Side-chain changes in a minibinder against an Archangiaceae immunoglobulin-like domain

Target sequence: MTRWSLLLSCGAWMGLSACGPMGEALLATEQEVYSPGSELTVRLHNVSLRSLHYNLCYISLQREGPAGWVGVQIREPDESCPAILLNLKPGEAKSTQITLDSTLAEGTYRFSTSVELDGERRAVTSNSIQVTSQAAP

Starting binder sequence: GKLFDFVEEKGYIPEKSDSKYIVVKVKIKNKKEFIKTLEKLGVSKKQAKKIYKFLKKNGADDFKIYLKKKQ

Predicted complex (target, then binder):
Amino acid sequence: MTRWSLLLSCGAWMGLSACGPMGEALLATEQEVYSPGSELTVRLHNVSLRSLHYNLCYISLQREGPAGWVGVQIREPDESCPAILLNLKPGEAKSTQITLDSTLAEGTYRFSTSVELDGERRAVTSNSIQVTSQAAP
Amino acid sequence: GKLFDFVEEKGYIPEKSDSKYIVVKVKIKNKKEFIKTLEKLGVSKKQAKKIYKFLKKNGADDFKIYLKKKQ
């Protein structure tokens, strides 16, 4: 292993943070391509210097469409989430597991969750993912 | 009491500005004190235990609860 591979890894990580010194929260998946029916992990990372409040039970999935992003149901109709916001301290991260519906249409998707920072509610969206039933490259 | 109810919501957490709710900040010290605190806020013992399990699973030590006004 060479020291070059470590530099590349650091650069990729720093590149994700290059949107601004004070991105407040990052939401990300481990991969960018998934099959319908697969299980994936979504991670929320507090990259601010302040505590934020969140609840990943309320995370949503959105599909890219002609007029923008459209919500896609990922929760059973009788499921509910506690009306609670949890503290996420500066530098902390929390993950949740999502199983994509086996009948999910192919396309471009992203996750969205709400956080509260400085008393203000904000939406945080993830990287895009591709949902395809083909063996992906 | 009957002035406030704890609710579970589908789809999204209530907005801070929703006049049907109040938001209460709570810090966890231990299970017994947590349950007593929530009971004083009108949350049933059974629900307080359920919430505690949820918080323990997530490792949180402080949080905000939305309670629905009875009126």
């Amino acid at each position: 292993m060479t020291r070059w591979s470590l530099l590349l890894s650091c650069g990729a990580w720093m590149g994700l943070s290059a949107c601004g010194p004070m991105g407040e929260a990052l939401l990300a998946t481990e991969q960018e391509v998934y099959s319908p029916g697969s299980e994936l992990t979504v991670r929320l990372h507090n990259v601010s210097l302040r505590s934020l409040h969140y609840n990943l039970c309320y995370i949503s999935l959105q599909r890219e469409g002609p007029a923008g992003w459209v919500g896609v149901q990922i929760r059973e109709p009788d499921e509910s989430c506690p009306a609670i916001l949890l503290n996420l301290k500066p530098g902390e991260a929390k993950s949740t597991q999502i199983t994509l519906d086996s009948t999910l249409a192919e396309g471009t998707y992203r996750f969205s969750t709400s956080v509260e920072l400085d008393g203000e509610r904000r939406a945080v969206t993830s990287n895009s993912i591709q949902v395809t039933s083909q063996a992906a490259p | 009491g009957k002035l406030f109810d704890f609710v579970e919501e589908k789809g999204y957490i209530p907005e801070k500005s929703d006049s049907k709710y109040i938001v209460v900040k709570v810090k966890i010290k231990n299970k017994k004190e947590f349950i007593k605190t929530l009971e004083k806020l009108g949350v049933s013992k059974k629900q307080a235990k359920k919430i505690y399990k949820f918080l323990k699973k997530n490792g949180a030590d402080d949080f905000k609860i939305y309670l629905k006004k009875k009126q």

The target was an immunoglobulin-like domain-containing protein from Archangiaceae. The site centred on its Pro77–Ala83 loop and the following Ile84–Asn87 strand, flanked by His53, Tyr58, Lys89, Lys94, Glu116 and Arg121. The 71-residue starting binder met this surface with an N-terminal loop, its second helix and its second strand. All structures and effects on binding described here were computed, and none was measured in a laboratory. Each variant was made from, and compared with, the best design so far.

1. Ile13Leu + Lys64Ile was predicted to boost binding and became the best design so far. In the binder's loop, Leu13 retained contact with target Tyr58, Ala83 and Leu85, left Ile84, and reached Arg121, adding a hydrogen bond from its own backbone. In the second strand, Ile64 gave up lysine's salt bridge to target Glu116 but added nonpolar contact with Leu85, while binder Lys16 took over the bridge. Better packing around Leu85 may have helped, although neither change was tested alone.

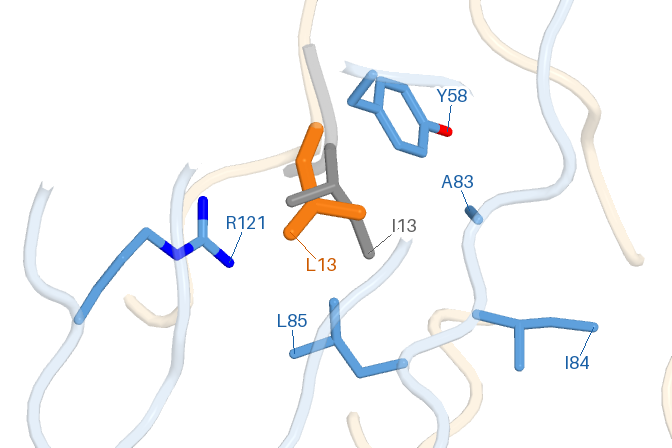
Ile13Leu beside target Tyr58, Ala83, Ile84, Leu85 and Arg121, with the old side chain gray, the new one orange and target residues blue. Each close-up shows one of several predicted models, with close polar atoms joined by dashes; a bond that most other predictions lack is treated as absent in the text.

2. With Phe54Tyr, in the second helix, the modelled interaction got stronger, and the change was kept. The ring still lay against target Pro82 and Leu86, with less contact to Ile84, and a hydrogen bond formed to Asn55. Tyrosine probably suited this boundary between nonpolar and polar surface because its hydroxyl found a partner.

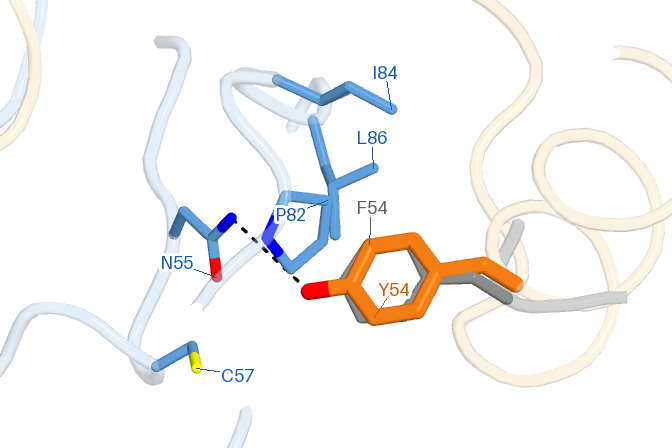
Phe54Tyr with target Asn55, Cys57, Pro82, Ile84 and Leu86.

3. Phe6Tyr + Phe34Thr came out ahead in the prediction, and both changes were carried forward. Loop residue Phe6 had rested on target Pro82 and Ile84, whereas Tyr6 lay against Ala83 and hydrogen-bonded to its backbone. Binder Val7 lost its own backbone bond to Ala83. Position 34, in the first helix, had no lasting target contact either way, making the tyrosine the likelier, though not isolated, contributor.

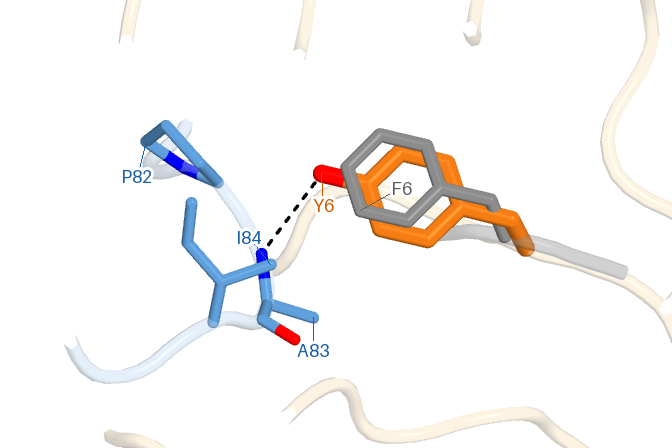
Phe6Tyr with target Pro82, Ala83 and Ile84.

4. Ile65Tyr, in the second strand, was predicted to diminish binding sharply and was discarded. Both side chains touched target Ile84, but binder Tyr6 lost its packing against Ala83 as Val7 moved back into contact there. The larger ring may have crowded a space suited to a compact aliphatic residue.

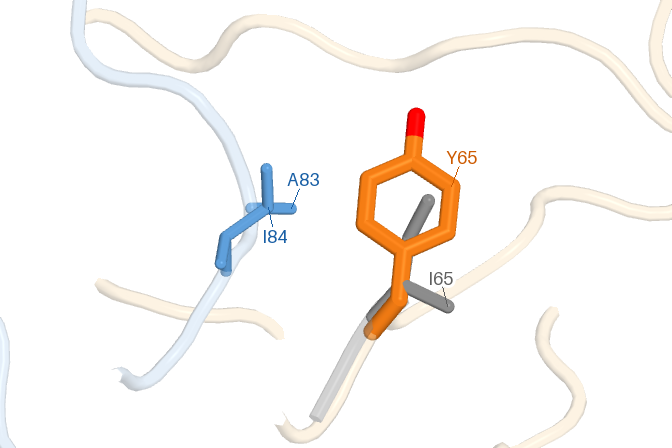
Ile65Tyr with target Ala83 and Ile84.

5. Lys10Gln left predicted binding about the same and was not kept. In the binder's loop, lysine had touched target Asp78, Glu79 and Ser80; glutamine retained Ser80 and hydrogen-bonded to the Pro77 backbone. A positive charge appeared unnecessary here despite the acidic neighbours.

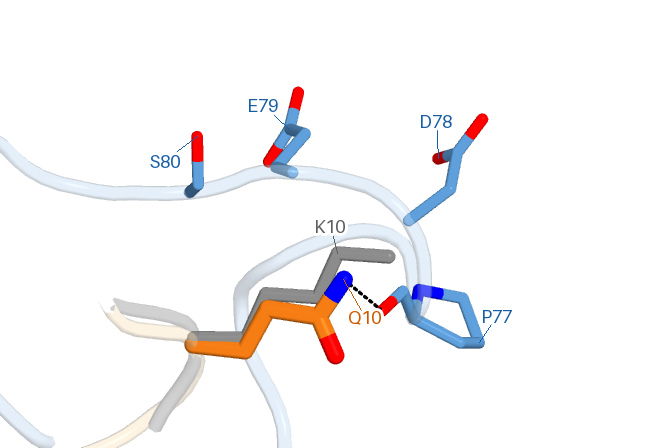
Lys10Gln with target Pro77, Asp78, Glu79 and Ser80.

6. Glu9Gln strengthened the modelled interaction, giving a new best design so far. Both loop residues lay against target Tyr58 and made a backbone hydrogen bond with Cys81, so the contacts did not explain the gain. One possibility is that a neutral amide was easier to shield from water than a carboxylate.

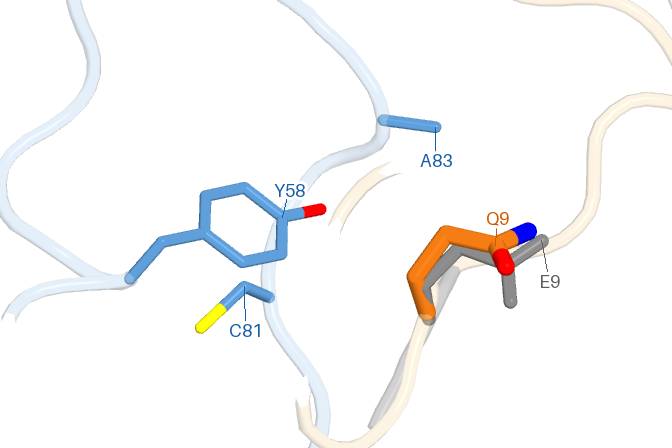
Glu9Gln with target Tyr58, Cys81 and Ala83.

7. Leu13Tyr came out behind in the prediction, so the loop kept its leucine. Tyrosine still touched target Tyr58, Leu85 and Arg121 and reached Ser114, but lost Ala83 and the backbone hydrogen bond to Arg121. Binder Lys16 also parted from target Glu116. The ring was probably too bulky to sit as leucine had.

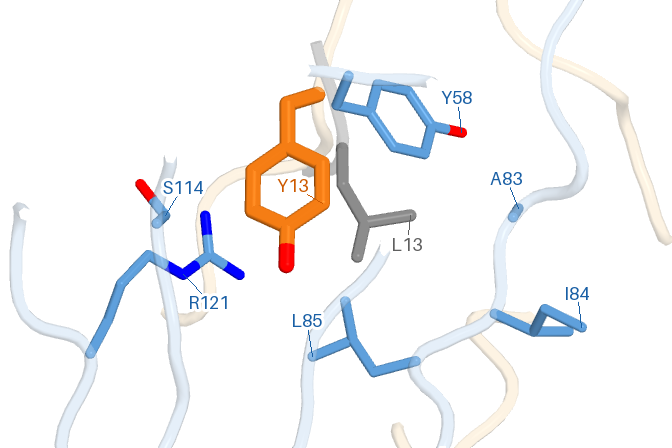
Leu13Tyr with target Tyr58, Ala83, Ile84, Leu85, Ser114 and Arg121.

8. Glu15Gly + Lys27Ile made no clear difference to predicted binding and was set aside. Glycine removed the loop's salt bridge to target Arg121, and binder Lys16 lost its bridge to Glu116. Position 27, in the first strand, made no persistent target contact before or after. These ion pairs seemed dispensable, perhaps because water competes well for such charges.

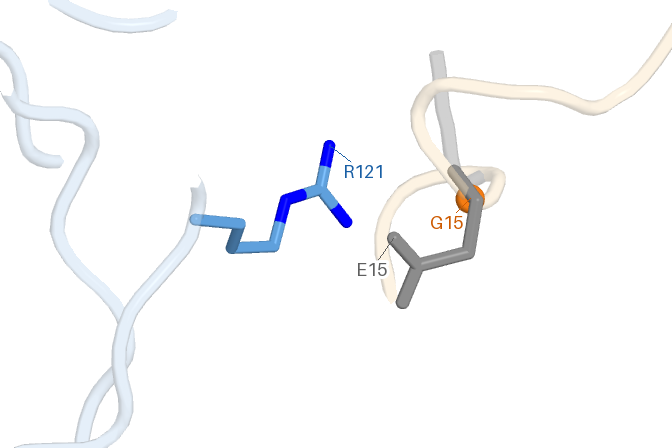
Glu15Gly with target Arg121.

9. Asn58Tyr + Phe63Leu came out level in the prediction and was not adopted. In the binder's second helix, Tyr58 preserved the contact with target Leu86 and the backbone bond to Lys94, and added packing against that lysine. In the strand, Leu63 only grazed target Ile84, which phenylalanine had contacted firmly. A gain may have offset a loss, or both changes may have mattered little.

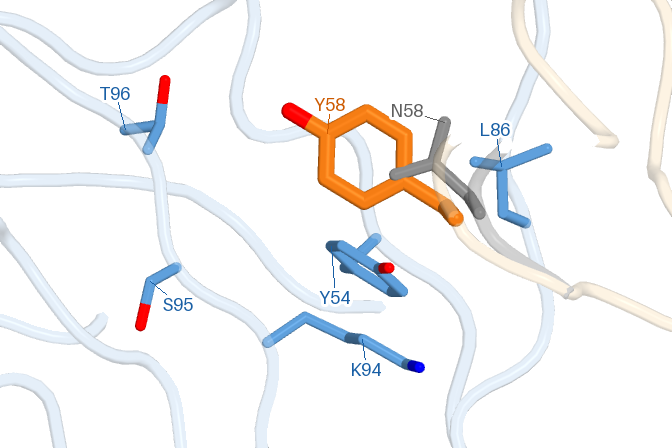
Asn58Tyr with target Tyr54, Leu86, Lys94, Ser95 and Thr96.

10. After Lys16Pro the modelled interaction was essentially unchanged, and lysine stayed. The loop residue exchanged its salt bridge with target Glu116 for contact with Arg121, while binder Tyr66 gained a hydrogen bond to Glu116 and lost contact with Leu85. Again the bridge appeared replaceable.

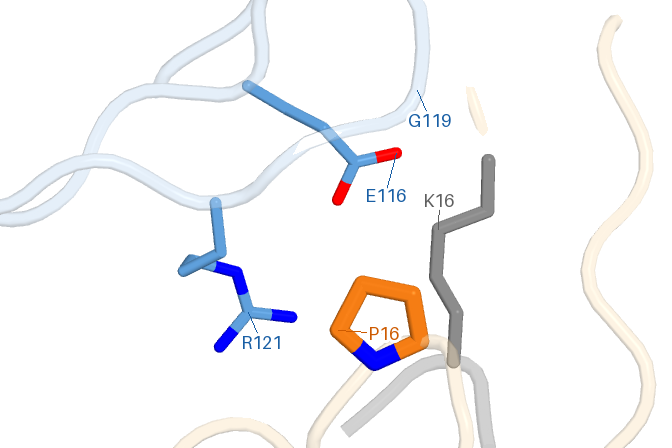
Lys16Pro with target Glu116, Gly119 and Arg121.

11. Val7Tyr + Tyr12Phe was predicted neither to boost nor to diminish binding, and was dropped. Before and after, these loop positions only brushed target Ala83 and Tyr58, respectively. Adding a ring or removing a hydroxyl presumably mattered little so far from close contact.

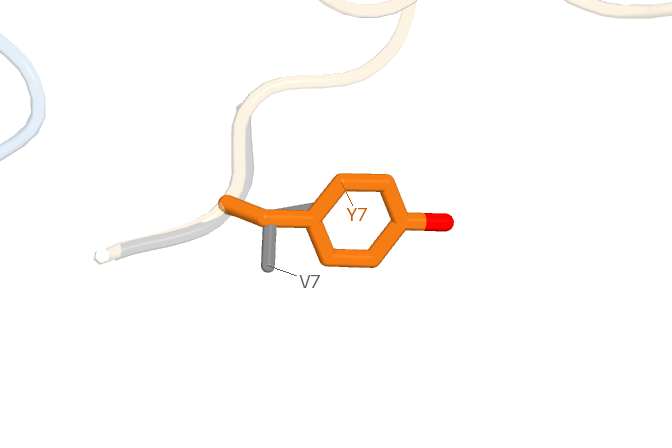
Val7Tyr, with no target residue near enough to be drawn.

12. Tyr6Phe weakened the modelled interaction, so tyrosine was retained. Without its hydroxyl, the loop residue lost the hydrogen bond to the target Ala83 backbone and returned to Pro82 and Ile84. This reversal isolated position 6 and supported the inference that the hydroxyl anchored the ring in a more favourable place.

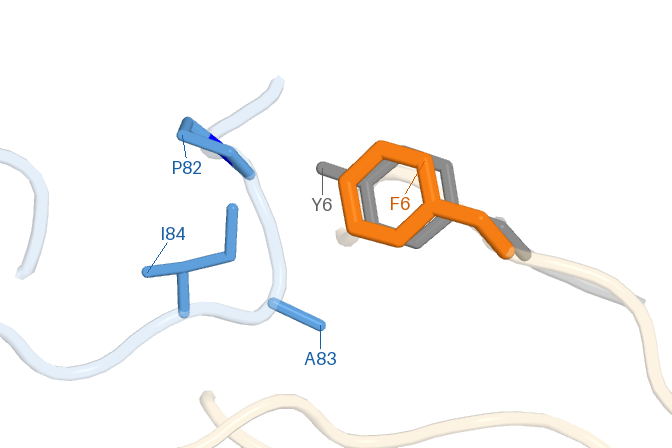
Tyr6Phe with target Pro82, Ala83 and Ile84.

13. Asn58Phe + Asp62Lys had no appreciable predicted effect and was not carried forward. In the helix, Phe58 kept asparagine's contacts with target Leu86 and Lys94. In the strand, Lys62 lost aspartate's hydrogen bond to target His53 but remained paired with the Asn87 backbone. Both positions seemed to rely on main-chain bonds, which many side chains can preserve.

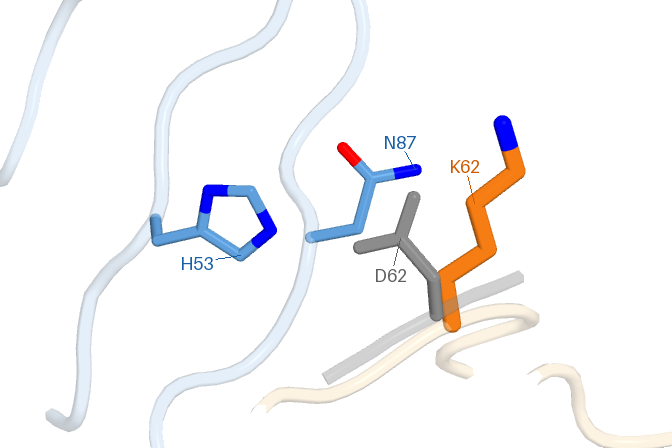
Asp62Lys with target His53 and Asn87.

14. For Lys10Glu, the prediction was about even, and the change was not kept. Glutamate lost contact with target Asp78 but remained beside Ser80. With positive, neutral and negative residues faring alike, this loop position was probably exposed enough to tolerate any of these charges.

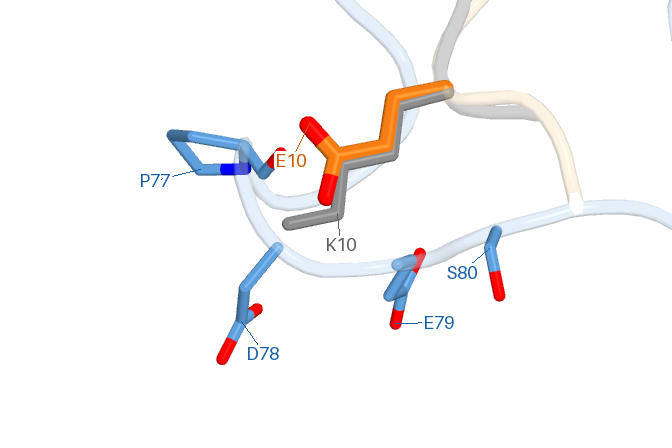
Lys10Glu with target Pro77, Asp78, Glu79 and Ser80.

15. Asp61Glu, in the loop before the second strand, left the modelled interaction much as it was and was passed over. The longer acid retained the salt bridge to target Lys89 and the backbone hydrogen bond to Asn87. The flexible lysine could presumably accommodate either length.

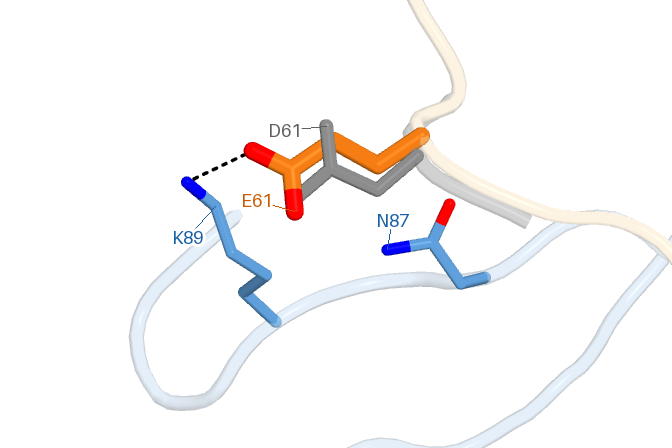
Asp61Glu with target Asn87 and Lys89.

16. Leu55Glu, in the second helix, came out far behind in the prediction and was rejected. Leucine had nestled against target Ile84 and Leu86, which glutamate scarcely reached. Binder Asp61 and Asp62 also lost hydrogen bonds to target Asn87. A charge on this hydrophobic patch probably both removed packing and unsettled the adjoining strand.

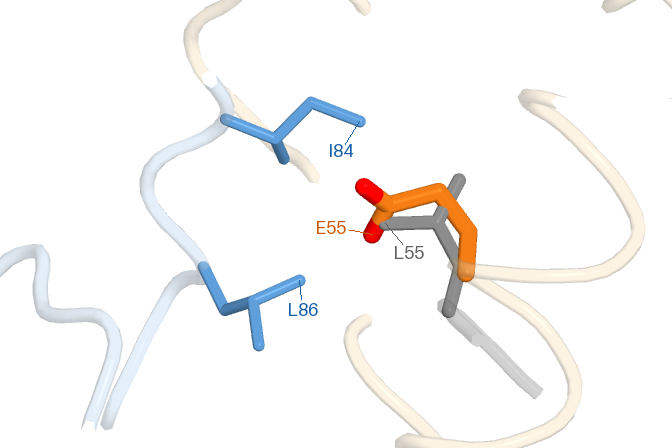
Leu55Glu with target Ile84 and Leu86.

17. With Ile51Ser, also in the second helix, the modelled interaction got much weaker, and isoleucine stayed. Neither residue did more than graze target Ile84, so direct contact did not explain the loss. Binder Tyr6, however, shifted from target Ala83 to Ile84 and lost its hydrogen bond. Isoleucine may have supported the binder's own packing and thereby positioned the loop.

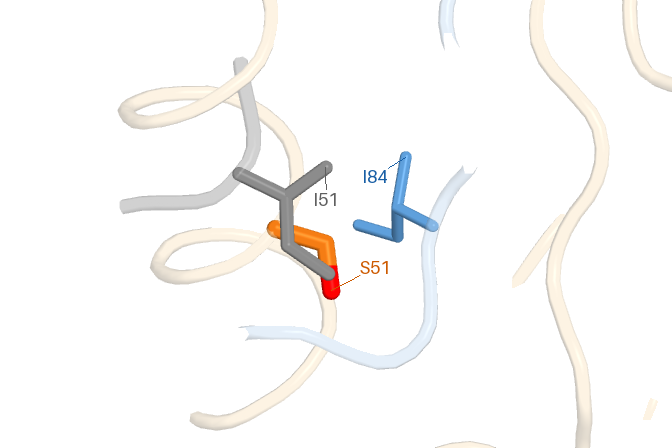
Ile51Ser with target Ile84.

18. Tyr6Trp + Lys16His was predicted to diminish binding and was discarded. Like phenylalanine, tryptophan lay on target Pro82 and Ile84 without bonding to Ala83, while His16 made no lasting target contact. Along the same loop, Glu8 lost target Ser80 and Cys81, and Gln9 lost Tyr58. Since position 16 had tolerated proline, tryptophan was the likelier cause, although the changes were not separated.

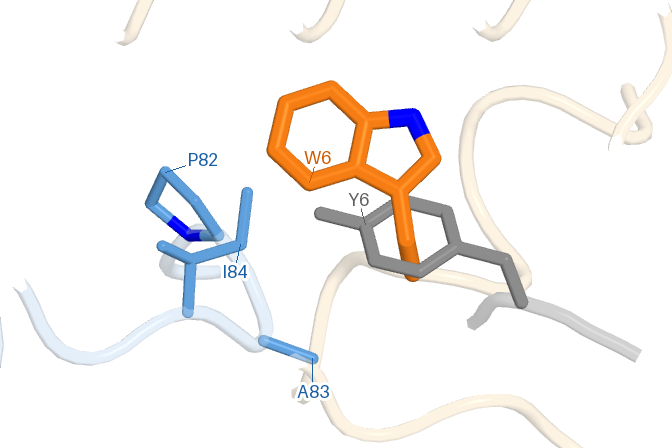
Tyr6Trp with target Pro82, Ala83 and Ile84.

19. Phe63Tyr, in the second strand, fell behind in the prediction and was not kept. Both rings touched target Ile84, and the contacts offered no explanation. The hydroxyl gained no target partner and may have been unfavourable in nonpolar surroundings.

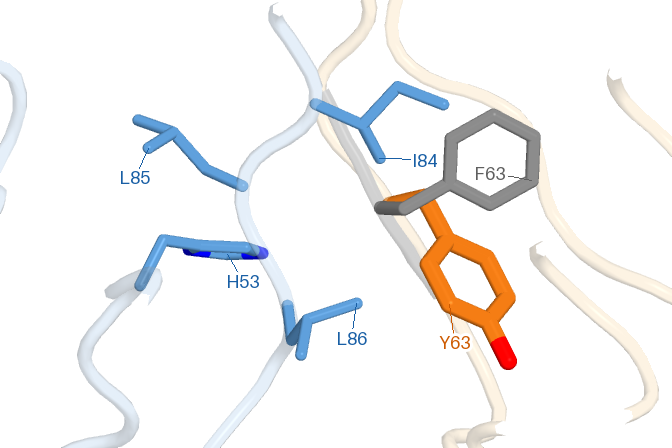
Phe63Tyr with target His53, Ile84, Leu85 and Leu86.

The best design overall was variant 6, combining Phe6Tyr + Glu9Gln + Ile13Leu + Phe34Thr + Phe54Tyr + Lys64Ile. It came out far ahead of the start in the prediction, with a confidently modelled interface.

Final binder sequence: GKLFDYVEQKGYLPEKSDSKYIVVKVKIKNKKETIKTLEKLGVSKKQAKKIYKYLKKNGADDFIIYLKKKQ

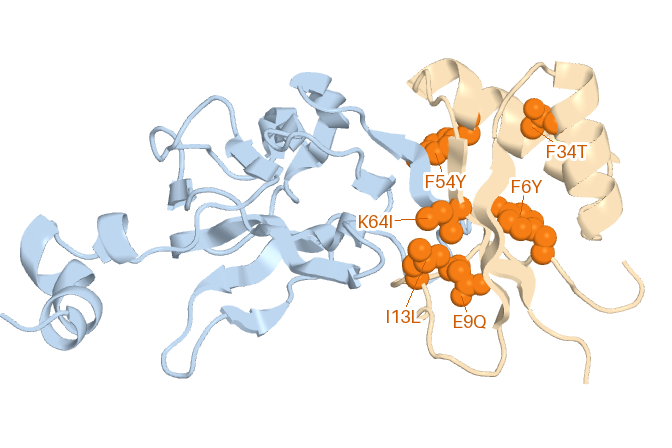
The final complex, with the target pale blue, the binder pale orange and side chains differing from the start as orange spheres.

The predictions favoured a binder that paired its backbone with target Cys81, Ala83, Leu85 and Asn87 and covered Ile84 and Leu86 with nonpolar side chains. On the binder, this meant Leu55, Phe63 and Ile65, apparently supported by Ile51, with Leu13 and Ile64 (introduced together) on the Leu85 side. Tyrosine was preferred at positions 6 and 54, where it could hydrogen-bond to the target's Ala83 backbone and Asn55, and glutamine was preferred to glutamate at 9. Positions 7, 10, 12, 15, 16, 58, 61 and 62 tolerated at least one substitution, and the salt bridges at 15 and 16 appeared optional. The predictions argued against glutamate at 55, serine at 51, tyrosine at 13, 63 or 65, and rings lacking the hydroxyl at 6.